The starting design is a 70-residue minibinder with three helices, modelled against a eukaryotic FAS1 domain-containing protein.

Target sequence: MFALQSQIAGAKVVSKVVANKQQRSTVVSAKIAHGKGGEEGGRSFNNDAFGMICKAASYSMMGSAISAAGEEDVFTQEGPITVFAADDDAFGDFIKSKGVTRMEFVKMDGLGDICKNHVVKGTVTKADMAAGKEFETITGKKIVPADFPFKKNDIKVDNATIHAIKMVIA

Starting binder: DEDDEEDDEDDEEFIRLMIRMVRRYLRYTGLAPTRANKLAVLYRYFRFFYAMDGVVDERLYRRARRRLLA

Here is the predicted structure of the unmutated complex.
């Protein structure tokens, strides 16, 4: 693939820079990490659900889905809201199960509804979920989150309580 | 030759999507819209599509970069 004297991807293929791709990937990751700057480096991420999802490295697909659907207002609104944040592995598995590319996924009808399926009005803690209660997402979808595959619970930001999960609520 | 023009239109759609997503990212996260942050977010989105199948076309990335920074 990276030994690109060939016709891979036509005229748009970067030739002869196989080793540099790996090095560039590392450099890009380091630049993103340095984006928080000091006092003169500018703003840090807003302390809301969207800011937290975008800041966290393992939630890039959910952040991308929200942005592609144009649903950022839902995740930045004045709370309290509860957000179930699906990680990149969960989104990857979901996309594979649909048989679509990532580009097809971010352009699909209903992407906004998928994003909003992850939001419940009010504050729902891990303790609230442990009773096996049913909750309704802002799309009207009924969920029983007690059995969700959690990675971390009760993450607090200014407008939300966030629960990191290893599934996509569709 | 004519296939190249269709690829250019697909490339333009991709570039417009990436730029829109970068601008919304910076707007809604509050991350300062510095040149460095614009470029970091843009490349993060280009890398997002790496994991699916693609070799990132550096010419396409640079074309998107020029438009984003204009």
């Amino acid at each position: 693939m990276f030994a690109l004297q060939s016709q891979i991807a036509g005229a748009k293929v970067v030739s002869k820079v196989v080793a540099n791709k790996q090095q560039r990937s590392t450099v890009v990751s380091a630049k993103i990490a340095h984006g928080k700057g000091g006092e003169e480096g500018g703003r840090s991420f807003n302390n809301d659900a969207f800011g937290m999802i975008c800041k966290a490295a393992s939630y890039s697909m959910m952040g991308s889905a929200i942005s592609a659907a144009g649903e950022e207002d839902v995740f930045t609104q004045e709370g309290p809201i509860t957000v179930f944040a699906a990680d990149d592995d969960a989104f990857g598995d979901f996309i594979k199960s649909k048989g679509v590319t990532r580009m097809e996924f971010v352009k699909m009808d209903g992407l906004g509804d998928i994003c909003k399926n992850h939001v419940v009005k009010g504050t729902v803690t891990k303790a609230d979920m442990a009773a096996g209660k049913e909750f309704e997402t802002i799309t009207g979808k009924k969920i029983v989150p007690a059995d969700f595959p959690f990675k971390k619970n009760d993450i607090k930001v200014d407008n939300a309580t966030i629960h990191a999960i290893k599934m996509v609520i569709a | 030759d004519e296939d190249d023009e269709e690829d250019d239109e697909d490339d333009e759609e991709f570039i417009r999507l990436m730029i829109r997503m970068v601008r919304r990212y910076l707007r809604y996260t509050g991350l300062a819209p510095t040149r460095a942050n614009k470029l970091a977010v843009l490349y993060r989105y280009f890398r997002f599509f790496y994991a699916m199948d693609g070799v990132v076309d550096e010419r396409l990335y640079r074309r998107a970069r020029r438009r984003l920074l204009a």

Every structure and binding effect described here is a computational prediction, not a measurement.

Helix 1 of the binder lies along the target. Its E13 and R24 form salt bridges with target K107 and E72, its F14 and L17 rest on target M103, and its Y25, Y28 and T29 cover a patch formed by target F45, F50 and C54. Helix 2 sets its Y45, F48 and F49 against the surface around target M61, S64, R102 and V106. Helix 3 makes little contact.

All substitutions are in the binder. Each mutant is made from and compared with the parent, the best design so far.

## A40F/Y45F

In helix 2, A40 only grazes target I32, and Y45 rests on target S64. The predicted verdict on A40F/Y45F is an improved binder, and it becomes the parent.

In a shifted pose, F40 lies against target R43, which also gains a hydrogen bond from binder N37. Binder F45 covers target S64 and S67, while binder F48 leaves target R102. The added ring may fill empty space, and removing the hydroxyl may make position 45 easier to bury, but the two contributions cannot be separated.

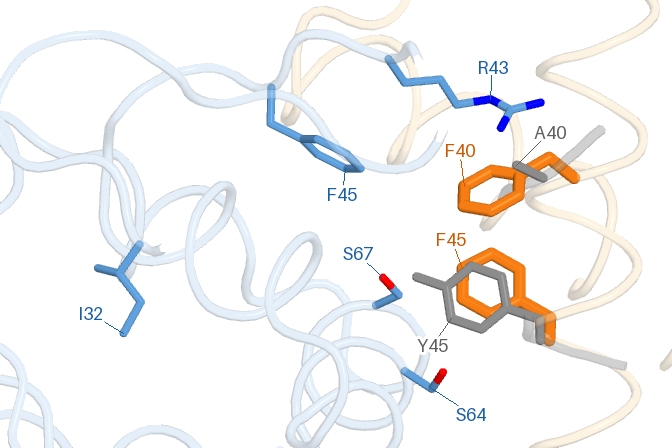
A40F/Y45F, with old side chains in gray, new ones in orange, and target I32, R43, F45, S64 and S67 in blue. Here and below, any dashes link polar atoms that lie close in one sampled model; only those that persist from model to model count as bonds in the text.

## Y28H/V56L

Binder Y28 touches target F50, E72, D73 and T76, with hydrogen bonds to D73 and, through its backbone, to target N46. The binder's loop residue V56 touches target V13. With Y28H/V56L, predicted binding stays put, and the parent is retained.

H28 keeps both hydrogen bonds and the packing against target F50 and E72, so a smaller polar ring seems adequate. L56 finds no lasting partner, suggesting that the loop contact matters little.

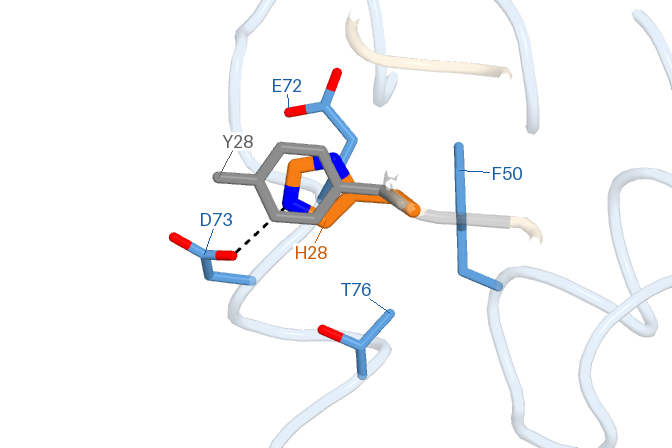
Y28H beside target F50, E72, D73 and T76, with the old binder overlaid on the new pose.

## Y28H/F48A

The same histidine substitution is paired with removal of the binder's F48 ring, which sits against target M61, S64, I95 and F105. The predicted outcome is essentially no change in affinity.

H28 again preserves the hydrogen bonds. A48 only brushes the target, but the pose shifts and binder M52 reaches target M61. That neighbor may partly cover for the missing ring.

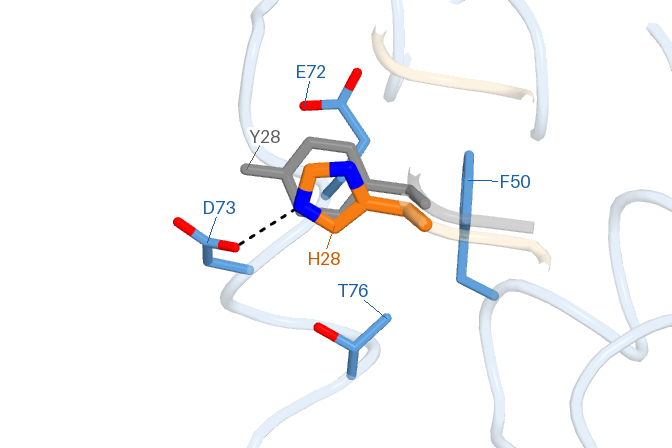
Y28H among target F50, E72, D73 and T76.

## Y28A/A36D

This mutant removes the Y28 ring from its site by target F50 and D73, and puts a charge at binder A36, which skims target R43. Once Y28A/A36D is made, the binder is expected to grip about as tightly as the parent.

A28 still touches target F50 and E72 but loses both hydrogen bonds, while D36 forms a salt bridge with target R43. The new charge pair may offset a loss at position 28, or the tyrosine may contribute less than its contacts suggest.

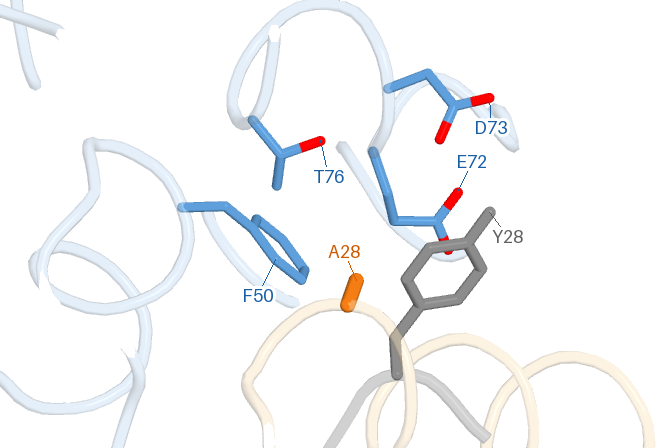
Y28A with target F50, E72, D73 and T76.

## Y28H

Here Y28, the hydrogen-bond partner of target N46 and D73, changes to histidine alone. The computed verdict is an equivalent binder, so tyrosine stays.

H28 retains both bonds and lies against target F50, E72 and T76. Since histidine is neutral by itself, the earlier V56L and F48A are probably close to neutral too, at least alongside it.

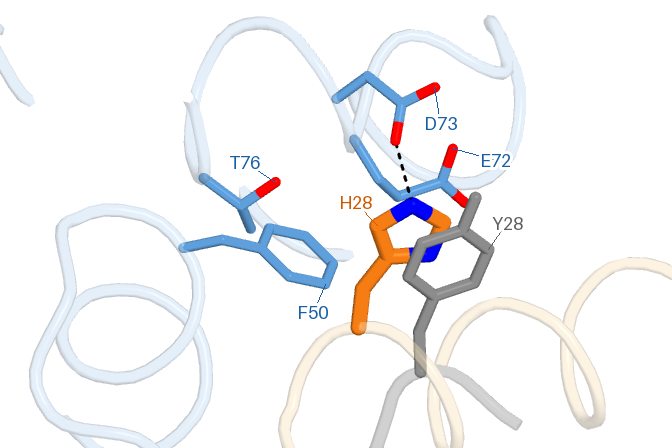
The single substitution Y28H near target F50, E72, D73 and T76.

## D53E/V55A

Neither D53, at the end of helix 2, nor V55, in the following loop, has a stable contact with the target. With D53E/V55A, modelled binding holds level.

E53 just reaches target R102, and A55 remains out of contact. Both substitutions are conservative and apparently add too little interface to matter.

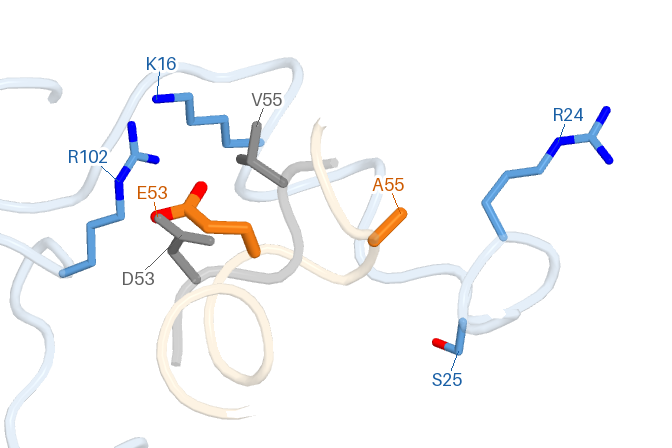
D53E/V55A with target K16, R24, S25 and R102, the old binder superposed on the new pose.

## F48L

Binder F48, spanning target M61, S64, I95 and F105, becomes a smaller aliphatic residue. The prediction for F48L is no appreciable change in affinity.

L48 keeps target M61 and S64 but no longer reaches I95 or F105. Together with the alanine mutant, this suggests that an aromatic ring is dispensable here, however well packed it looks.

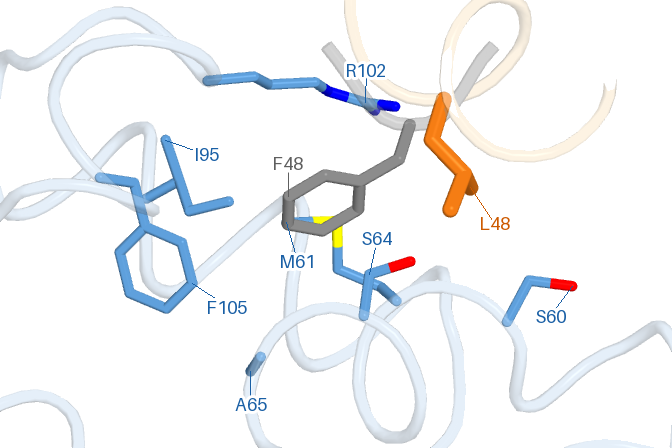
F48L amid target S60, M61, S64, A65, I95, R102 and F105.

## R24Y

In helix 1, R24 lies against target E72 and forms a salt bridge with it. With R24Y in place, the binder is predicted to hold far more loosely than the parent.

The mutant cannot be placed reliably on the target, so its contacts are unknown. Tyrosine lacks arginine's positive charge and flexibility, making loss of the salt bridge a plausible but unconfirmed cause.

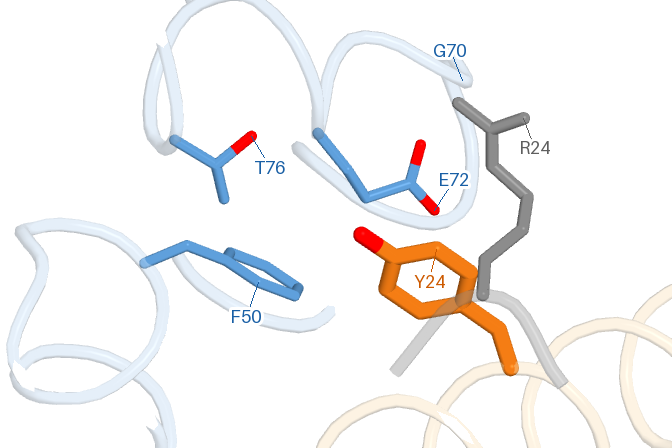
R24Y with target F50, G70, E72 and T76.

## G30T

G30, in the loop after helix 1, lightly touches target S44 and N46. The predicted verdict on G30T is a severely impaired binder.

T30 packs against target N46 and hydrogen-bonds to it, but the pose shifts and binder Y28 loses its backbone bond to that residue. Y28A/A36D loses the same bond without a net penalty, so this is unlikely to be the whole explanation. The turn may need a backbone shape that glycine adopts easily and a branched side chain resists.

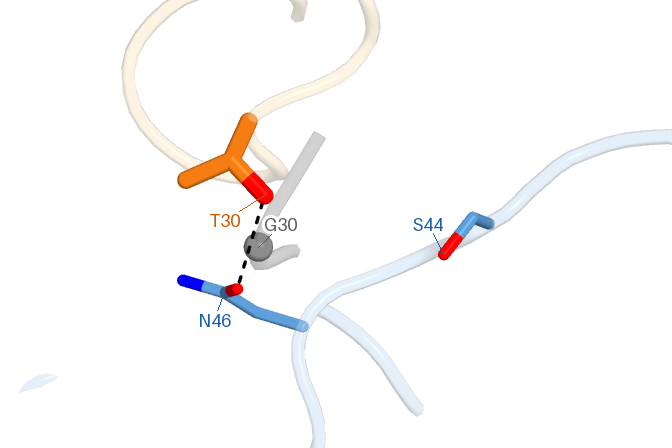
G30T next to target S44 and N46.

## M52V

Near the end of helix 2, M52 rests on target I95. With M52V, predicted binding goes up, and this mutant becomes the parent.

V52 contacts both target I95 and F105, and the adjusted pose brings binder D53 against target T101. A compact, less flexible hydrophobic side chain probably lets this end of the helix seat better.

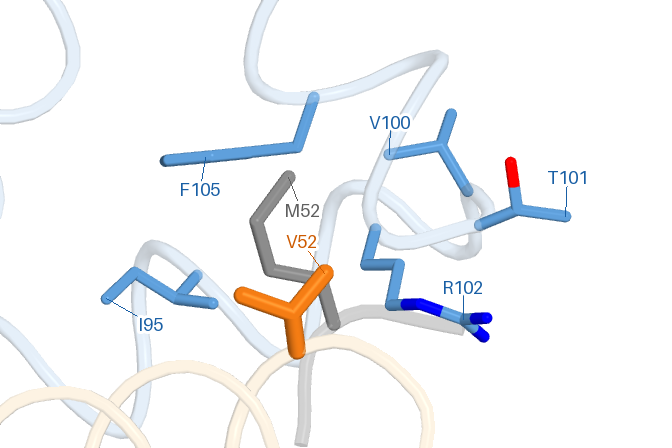
M52V beside target I95, V100, T101, R102 and F105.

## F40W/F45T

Binder F40 now lies against target R43 and F45, while the binder's own F45 covers target S64 and S67. The predicted outcome of F40W/F45T is a loss of affinity.

W40 keeps the same partners, but T45 makes no sustained contact. Binder D11 also loses its salt bridge to target R102, and binder D53 its hydrogen bond to that residue's backbone. Uncovering the serines is a likely cost, although the bulkier tryptophan may contribute.

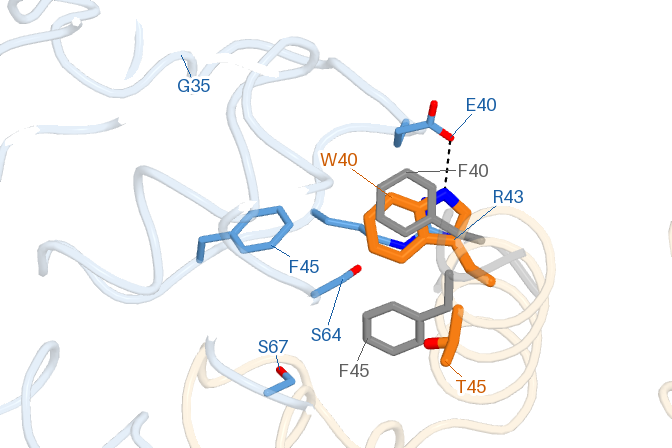
F40W/F45T with target G35, E40, R43, F45, S64 and S67.

## M21Y

M21, in helix 1, sits on target S67 and A68. After M21Y, the binder is expected to hold about as firmly as the parent, which is kept.

Y21 touches only target A68. As the pose shifts, helix 2 gains contacts with target V100 and F105, while helix 1 gives up contacts with target F45 and T76. These changes may roughly cancel.

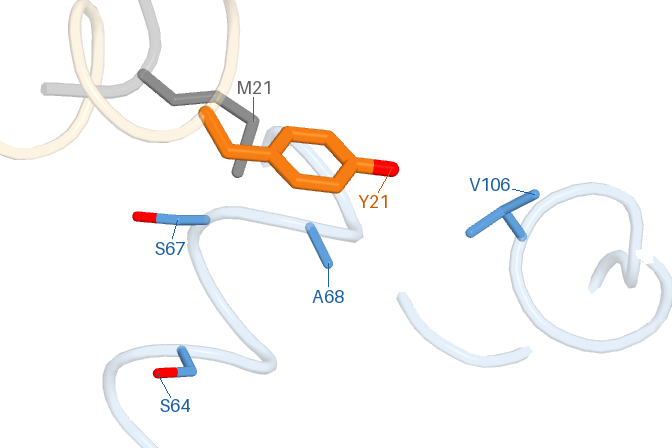
M21Y near target S64, S67, A68 and V106.

## L31F/F45Y

The binder's loop residue L31 nestles against target R43 and F45. It is enlarged, while binder F45, over target S64 and S67, reverts to tyrosine. The computed verdict on L31F/F45Y is a greatly impaired binder.

The binder adopts a different pose, with F31 on target A30 and F45, and Y45 hydrogen-bonded to target S67. The larger loop residue may not fit the original arrangement, and the hydroxyl may be costly to bury. Neither is tested alone, so the cause remains open.

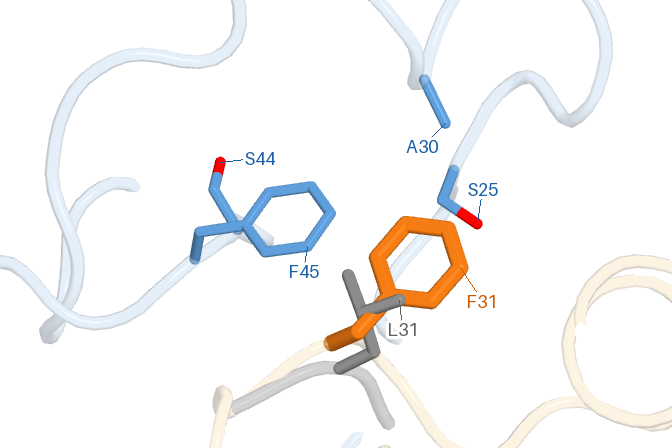
L31F with target S25, A30, S44 and F45, the old binder overlaid on the new pose.

## F49W

In helix 2, F49 lies against target R102 and V106. With F49W, predicted binding falls sharply.

W49 keeps those partners, adds target M61, S64, A65, I95 and F105, and hydrogen-bonds to S64. However, binder D11 and F14 lose target R102, and binder E13 loses target M103. The larger ring seems to gain its local contacts by displacing helix 1.

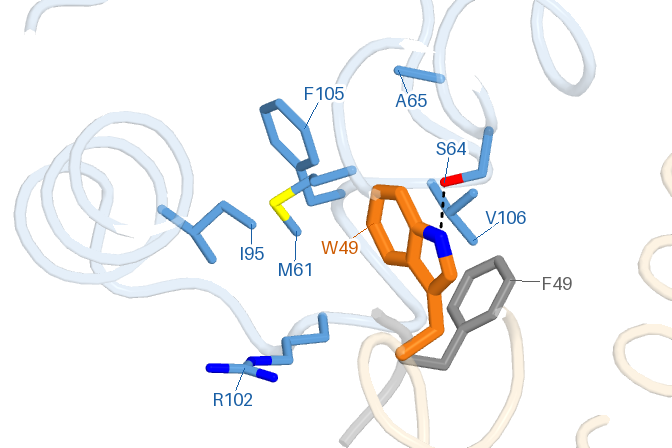
F49W among target M61, S64, A65, I95, R102, F105 and V106.

## D10E

D10, early in helix 1, makes only glancing contact with target M103. The prediction for D10E is about the same affinity, and the parent stands.

The longer E10 settles against target M103, and binder V52 picks up target V100. The charge is unchanged, and the extra packing is probably too peripheral to help.

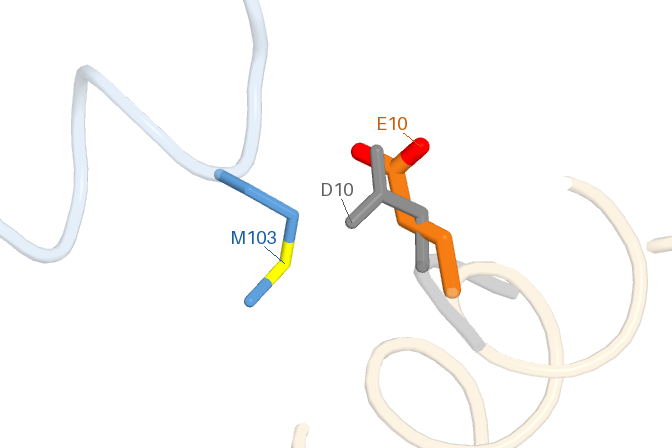
D10E beside target M103.

## F14D/L60G

Binder F14 rests on target R102 and M103, while L60 in helix 3 scarcely reaches target R102. Once F14D/L60G is made, the modelled grip is far looser than the parent's.

D14 still touches target M103 and forms a salt bridge with target K107, while G60 has no stable contact. Binder D11 and E13 lose their salt bridges. Replacing a ring with another acid in this acidic stretch may disrupt both packing and charge pairing, and glycine may also destabilize helix 3.

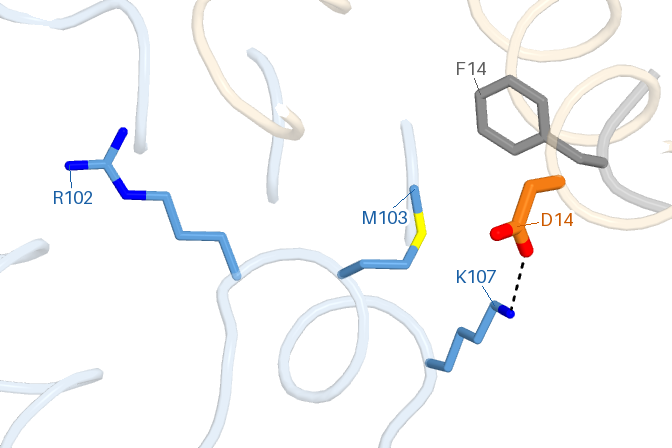
F14D with target R102, M103 and K107.

## F14T/G30N

This mutant changes binder F14, on target R102 and M103, together with binder G30, close to target S44 and N46. The predicted verdict on F14T/G30N is a much weaker binder.

In a different pose, T14 touches target M103 and hydrogen-bonds to target K107, while N30 lies against target N46. Lost aromatic packing, a strained turn or both could be responsible, consistent with the earlier mutants at these positions.

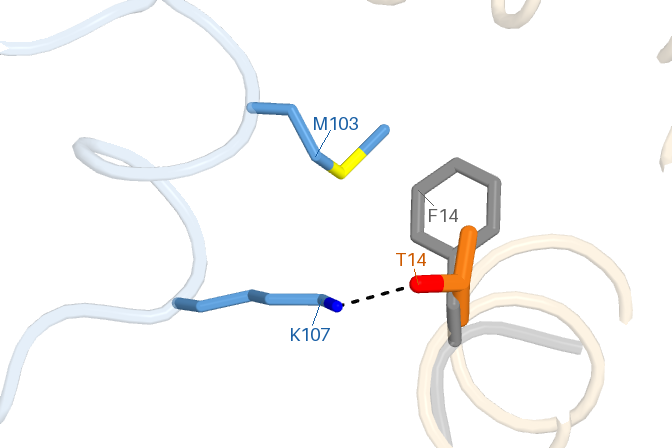
F14T near target M103 and K107, with the old binder superposed on the new pose.

## The resulting design

The best design carries A40F/Y45F/M52V. It is predicted to bind far better than the starting design, and its interface is modelled with confidence.

Final binder: DEDDEEDDEDDEEFIRLMIRMVRRYLRYTGLAPTRANKLFVLYRFFRFFYAVDGVVDERLYRRARRRLLA

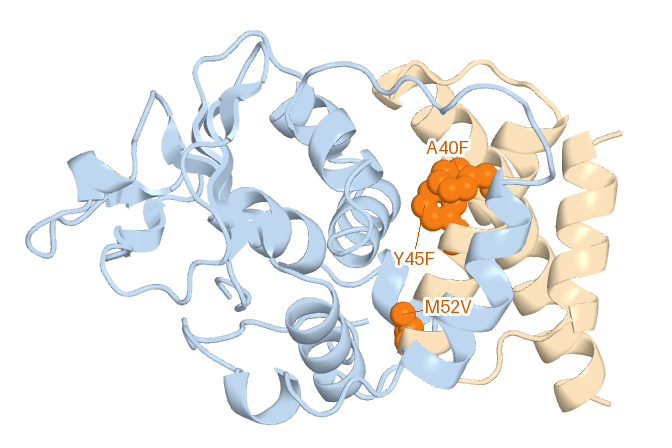
The whole final complex, with the target in pale blue, the binder in pale orange and the A40F/Y45F/M52V side chains as orange spheres.

## What this target wants

The predictions favor hydrophobic side chains of fitting size along helix 2. Phenylalanines at binder positions 40 and 45 are supported as a pair, the first against target R43 and F45, the second over target S64 and S67. Valine at binder position 52, against target I95 and F105, is the only gain traced to a single substitution. At binder position 49, phenylalanine is strongly preferred to tryptophan.

In helix 1 and its loop, the predictions favor keeping R24 opposite target E72 and glycine at position 30. Binder F14 and L31 also look worth keeping, though that evidence comes from double mutants. Acidic binder residues D11, D53 and E13 complement target R102 and K107, while binder Y25 and T29, never varied, cover target F45 and C54. There is more freedom at binder positions 10, 21, 28 and 48, where the substitutions tried leave predicted affinity about level.

The changes to avoid are removing the binder's charge at 24, adding a side chain at 30, enlarging 49 and, less certainly, enlarging 31 or putting small polar residues at 14 or 45. Several of these create new local contacts yet lower predicted affinity, so a substitution is best judged by whether both helices stay seated on the target.